Q: The target is the toxin YoeB from Streptomyces coelicolor: MRITFTSHGWEDYVHWAESDRKVTKRINRLIADIARDPFKGVGKPEPLKGDLSGYWSRRIDDTHRLVYKPTDDQLVIVQARYHY

The starting binder is a nanobody: ELQLVESGGGLVQAGGSLTVSCAASGRTFSRAYMAWSRQAPGKERELVAGIDDGGSTNYADTVKGRFTISRDNAKNTLYLQMNSLKPEDTAMYYCAAFVIYYGGRGDGDLYWGQGTQVTVSG

This is the structural model for those sequences.
Amino acid sequence: MRITFTSHGWEDYVHWAESDRKVTKRINRLIADIARDPFKGVGKPEPLKGDLSGYWSRRIDDTHRLVYKPTDDQLVIVQARYHY
Amino acid sequence: ELQLVESGGGLVQAGGSLTVSCAASGRTFSRAYMAWSRQAPGKERELVAGIDDGGSTNYADTVKGRFTISRDNAKNTLYLQMNSLKPEDTAMYYCAAFVIYYGGRGDGDLYWGQGTQVTVSG
Repeated sequence: MRITFTSHGWEDYVHWAESDRKVTKRINRLIADIARDPFKGVGKPEPLKGDLSGYWSRRIDDTHRLVYKPTDDQLVIVQARYHY
Repeated sequence: ELQLVESGGGLVQAGGSLTVSCAASGRTFSRAYMAWSRQAPGKERELVAGIDDGGSTNYADTVKGRFTISRDNAKNTLYLQMNSLKPEDTAMYYCAAFVIYYGGRGDGDLYWGQGTQVTVSG
């Protein structure tokens, strides 16, 4: 599964990469686990509803969520900071 | 590990065109999500364009239709063709790579080049 980012997802990821190594490592582990199985694994995978149908979340910590959209051949990272 | 070196920046008149390139050294270029980001003075670094290892692309709204990202995995090179340049495109342009390493600790890395300056006058 190919990893890609939206503009928002990239900017969130870069924020962490420049400011907090521990959070960055957590996000990297989540992305790798999602790429193995987008629907099961670490970080309490949850499908999102309504206008975000087709998107999923995993917990980075109490405040922050990793929001992603799995497709047939891509994993799109759309947000990695704050709650949706 | 990847090392990234950008080139091709310069001064160009508004409405002009310019191609910037990023040469990569290292074994993981063909597996990387590659991106161009830019930073203008006094502003935060922003994504310009990205391309995954299968060739699927995405663009910032501010550059859609004017900029084209491409990659040549045989040459380990990333390109950004910039057309219809505006003074607002003036920035340091950075090549970036994101690679996931499955099964390892710290399961991904972000790599940056040093940047190449693009200045659009007029």

Where do they meet?

A: The site spans the target's R2 to F5 strand and helices bearing W10, Y13 and N28 to R36. Numbering is sequential along each chain, not an antibody scheme. All structures and binding outcomes are predicted, not measured.

Q: How would mutating the binder from A to M at position 35, F to H at 98, I to K at 100 and L to F at 110 change engagement?

A: Predicted engagement weakens greatly, so the start remains the parent. No reliable pose emerges. All four original residues touch hydrophobic target side chains, where added bulk or charge may fit poorly.

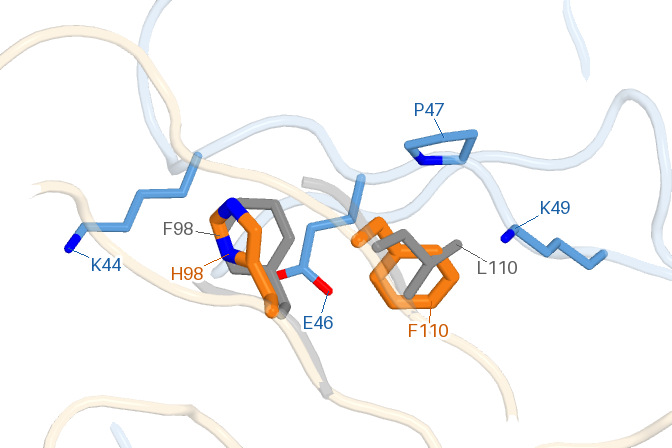
Positions 98 (F to H) and 110 (L to F), old binder overlaid on the new pose, with old side chains gray, new orange, and target K44, E46, P47 and K49 blue. These views use one predicted model apiece and draw its polar contacts as dashes; the text counts only contacts that most of the models share.

Q: How do Y to F at position 33, D to S at 53, Y to F at 102 and G to D at 106 rate for affinity?

A: Slightly positive, by prediction, and this becomes the parent. F33 adds contact with target I3. Position 53 loses its salt bridge to target R2, but binder D52 forms one, perhaps compensating.

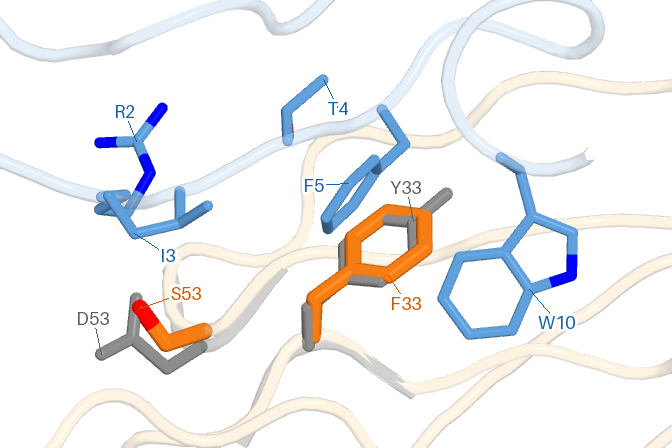
Positions 33 (Y to F) and 53 (D to S), with target R2, I3 and W10.

Q: Do T to G at position 28, R to T at 31, R to N at 105 and G to A at 108 leave binding unchanged?

A: No, predicted binding goes up, and all four carry forward. N105 removes a positive charge near target R21 and K25, A108 adds packing against target N28, and binder D106 pairs with target R36. Any of these could help.

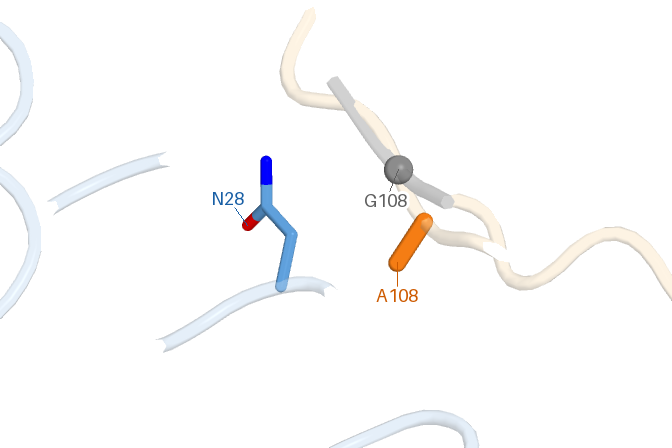
G to A at position 108, with target N28.

Q: Is a variant with F to Y at position 33, S to D at 53, I to L at 100 and F to Y at 102 predicted to bind more strongly?

A: No, it appears comparable, and the parent stays. Y33 hydrogen-bonds to target F5's backbone and D53 pairs with target R2, but three salt bridges disappear elsewhere, possibly cancelling the gains.

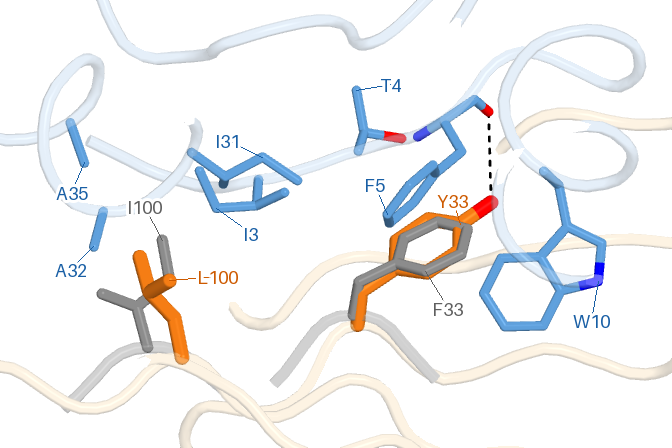
Positions 33 (F to Y) and 100 (I to L), with target F5 and I31.

Q: Is binding worse than the parent's with F to Q at position 33, S to W at 53, A to L at 96 and I to M at 100?

A: No, the predictions are comparable, so nothing is kept. Q33 and L96 still touch target W10, and M100 still touches target I3, suggesting some tolerance in shape.

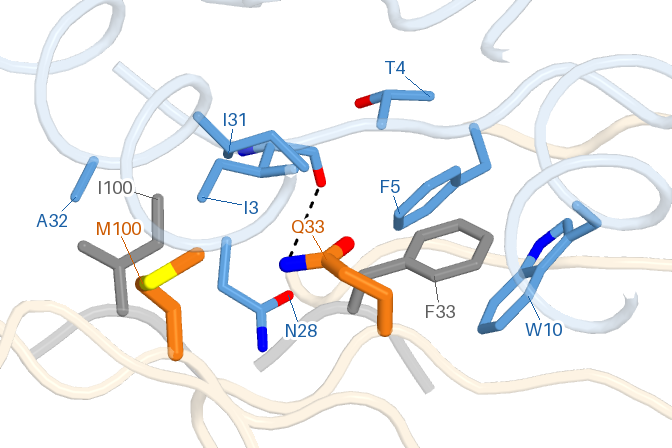
Positions 33 (F to Q) and 100 (I to M), with target I3 and W10.

Q: If F to H at position 33, I to V at 100, D to N at 107 and A to W at 108 were the only differences, would binding remain the same?

A: No, it is expected to fall sharply, and the variant is dropped. Its pose is uncertain. Tryptophan may not fit where A108 meets target N28, but no mutation is isolated.

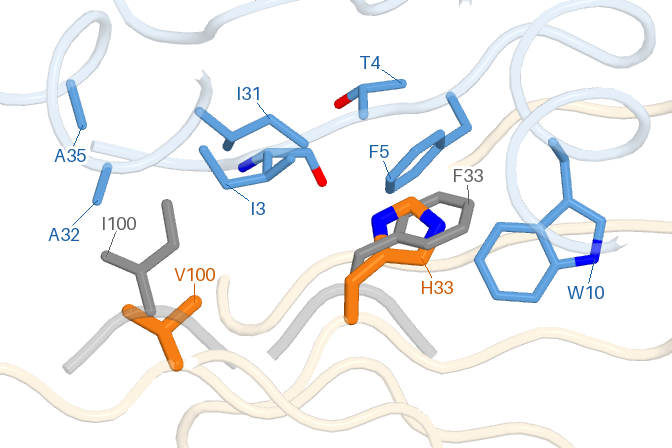
Positions 33 (F to H) and 100 (I to V), with target I3, F5 and W10.

Q: How would F to Y at position 102 and D to G at 106 change engagement?

A: Modelled engagement is about the same, and the parent stays. Y102 only grazes target A35, and G106 loses the salt bridge to target R36, which therefore seems dispensable.

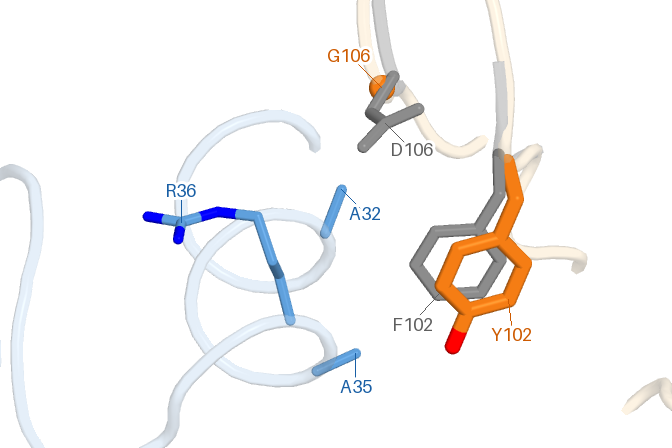
Positions 102 (F to Y) and 106 (D to G), with target A35 and R36.

Q: How do S to D at position 53, F to Y at 98, F to W at 102 and G to Y at 103 rate for affinity?

A: Negative, by prediction, so they are discarded. Y98 loses target I31, and its hydroxyl may suit that hydrophobic patch poorly. Binder F33 and I100 also lose target I3.

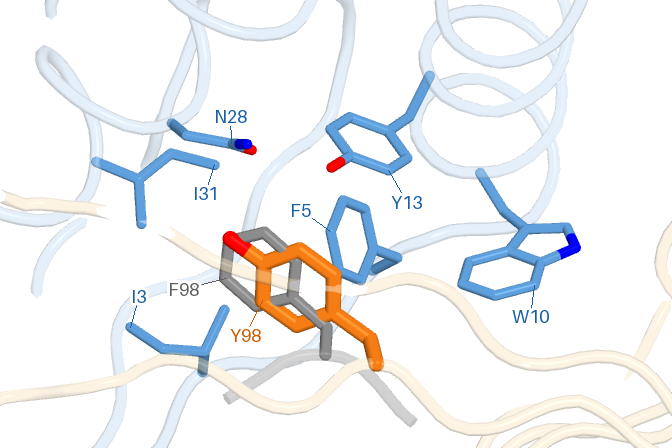
F to Y at position 98, with target I3, F5, Y13 and I31.

Q: Does D to P at position 106 leave binding unchanged?

A: No, computed binding rises slightly, and proline is kept. It trades the salt bridge to target R36 for added packing against target A32, while binder D107 pairs with target R29. Proline's rigidity may also steady CDR3.

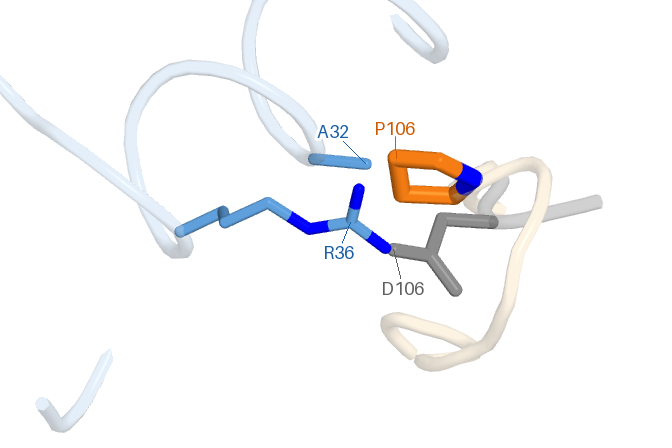
D to P at position 106, with target A32 and R36.

Q: Are F to Y at position 33 and G to P at 104 predicted to strengthen binding?

A: No, it appears comparable, so neither is kept. Y33 gains a hydrogen bond to target F5's backbone, perhaps offset by CDR3 losing contacts with target R29 and R36.

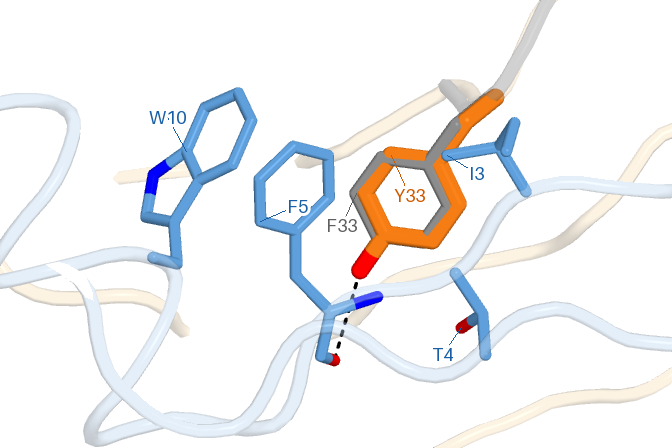
F to Y at position 33, with target F5 and W10.

Q: Is the variant with F to H at position 33 and G to D at 104 worse at binding?

A: No, it is predicted to be slightly better and becomes the parent. H33 keeps a ring against target W10 and hydrogen-bonds to target F5's backbone. D104 has no stable contact, though an indirect contribution is possible.

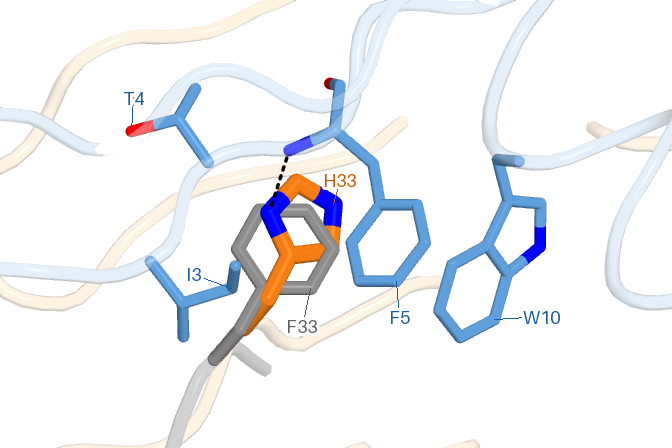
F to H at position 33, with target T4, F5 and W10.

Q: With only D to S at position 52 and S to L at 56, would binding remain the same?

A: No, it is expected to decrease, so the parent stays. S52 loses the salt bridge to target R2 and hydrogen bonds to target T4 and Q74. L56 merely brushes Q74 and probably cannot compensate.

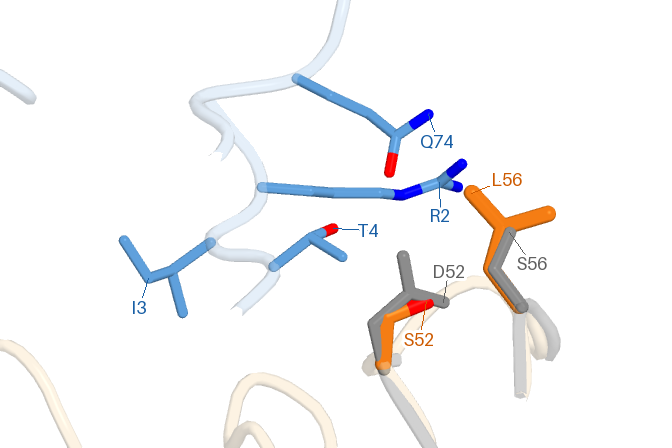
Positions 52 (D to S) and 56 (S to L), with target R2, T4 and Q74.

Q: How would D to S at position 52, S to Y at 53, G to W at 54 and A to D at 108 change engagement?

A: Predicted engagement weakens greatly, and none is kept. Without a dependable pose, losing D52's polar contacts, crowding CDR2 and placing charge against target N28 are only possible causes.

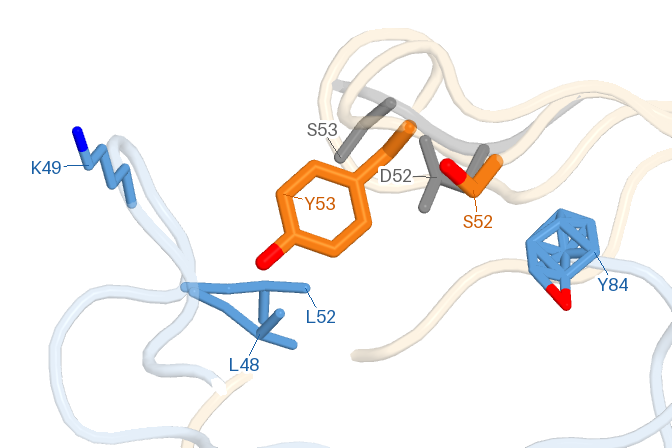
Positions 52 (D to S) and 53 (S to Y), old binder overlaid on the new pose, with target L48, K49, L52 and Y84.

Q: How do D to N at position 52, I to L at 100, N to D at 105 and P to D at 106 rate for affinity?

A: Null, by prediction, leaving the parent in place. N52 loses the salt bridge but keeps both hydrogen bonds. D105 and D106 pair with target R29 and R36, possibly making up the difference.

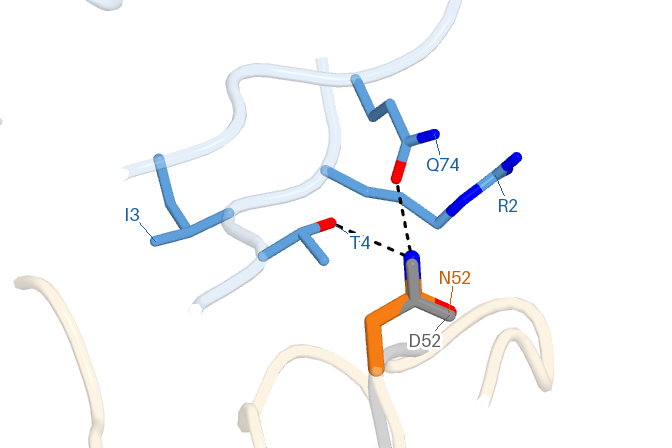
D to N at position 52, with target R2, T4 and Q74.

Q: Does D to E at position 107 leave binding unchanged?

A: Yes, predicted binding is essentially unchanged, and aspartate stays. Both acids only skim the target near its A32, so the extra length probably matters little.

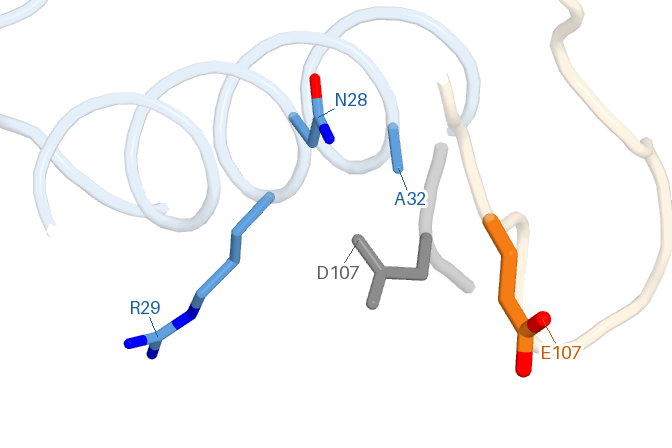
D to E at position 107, with target N28, R29 and A32.

Q: Are H to Y at position 33, F to L at 98, D to T at 107 and D to A at 109 predicted to strengthen binding?

A: No, it appears weaker, so they are dropped. Y33 lacks the bond to target F5's backbone here, and L98 loses target I3 and W10, suggesting leucine underfills that patch.

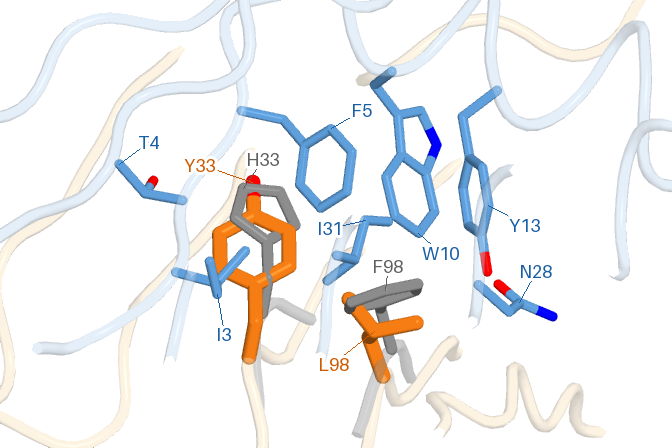
Positions 33 (H to Y) and 98 (F to L), with target I3, F5 and W10.

Q: Is binding worse with A to I at position 35, S to A at 56, N to L at 58 and L to Y at 110?

A: Yes, far worse in the prediction, and the parent stays. L58 cannot make asparagine's hydrogen bonds to target F5 and S7. Binder Y110 and H33 both lose target W10, perhaps because the larger residues disturb the fit around it.

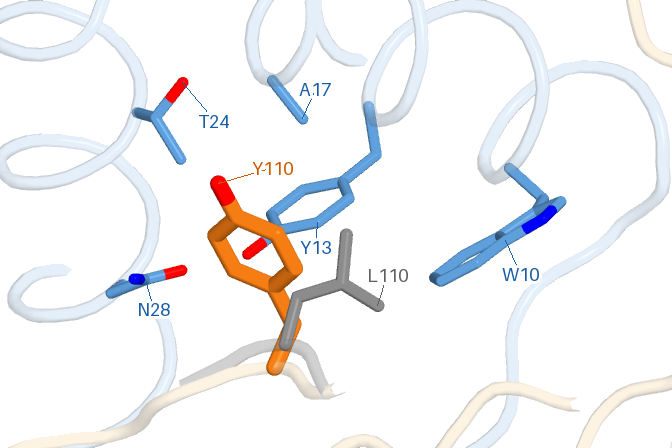
L to Y at position 110, with target W10, Y13, A17 and T24.

Q: If D to N at position 107 were the only difference, would binding remain the same?

A: Yes, it is expected to stay about the same, and the parent is retained. N107 only grazes target A32, so charge seems unnecessary here.

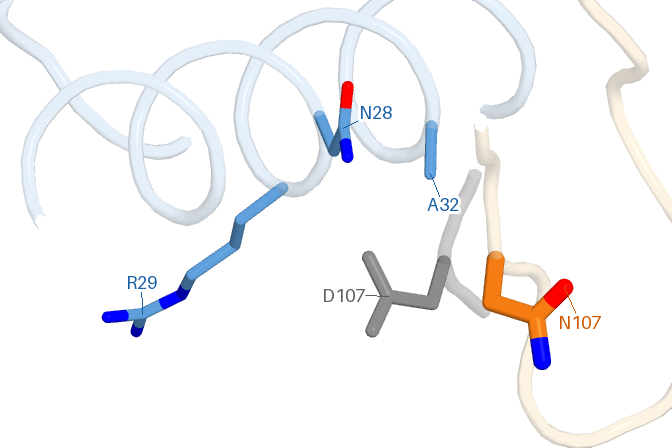
D to N at position 107, with target N28, R29 and A32.

Q: Which design is best overall?

A: The one that introduces H33 with D104, also carrying G28, T31, S53, F102, N105, P106 and A108. It has a confidently modelled interface and is predicted to bind far better than the start: ELQLVESGGGLVQAGGSLTVSCAASGRGFSTAHMAWSRQAPGKERELVAGIDSGGSTNYADTVKGRFTISRDNAKNTLYLQMNSLKPEDTAMYYCAAFVIYFGDNPDADLYWGQGTQVTVSG

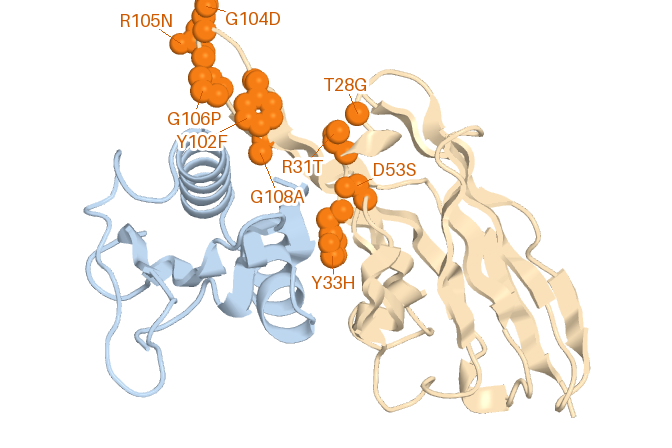
The final complex, target pale blue and binder pale orange, with side chains differing from the start as orange spheres.

Q: What does this target want from a binder?

A: The predictions favor a close hydrophobic fit around target W10, supplied by binder A35, L47, A96, F98 and L110, with an aliphatic residue at 100 against target I3 and I31. They favor polar partners along the target strand: histidine at 33, though other residues are tolerated, aspartate or perhaps asparagine at 52, and asparagine at 58. In CDR3, they lean toward proline at 106, a small residue at 108 and no arginine at 105, while 107 is permissive.

They disfavor replacing F98, serine at 52, bulk or charge at 108, and larger residues at 35 and 110, although each warning rests on variants with several mutations.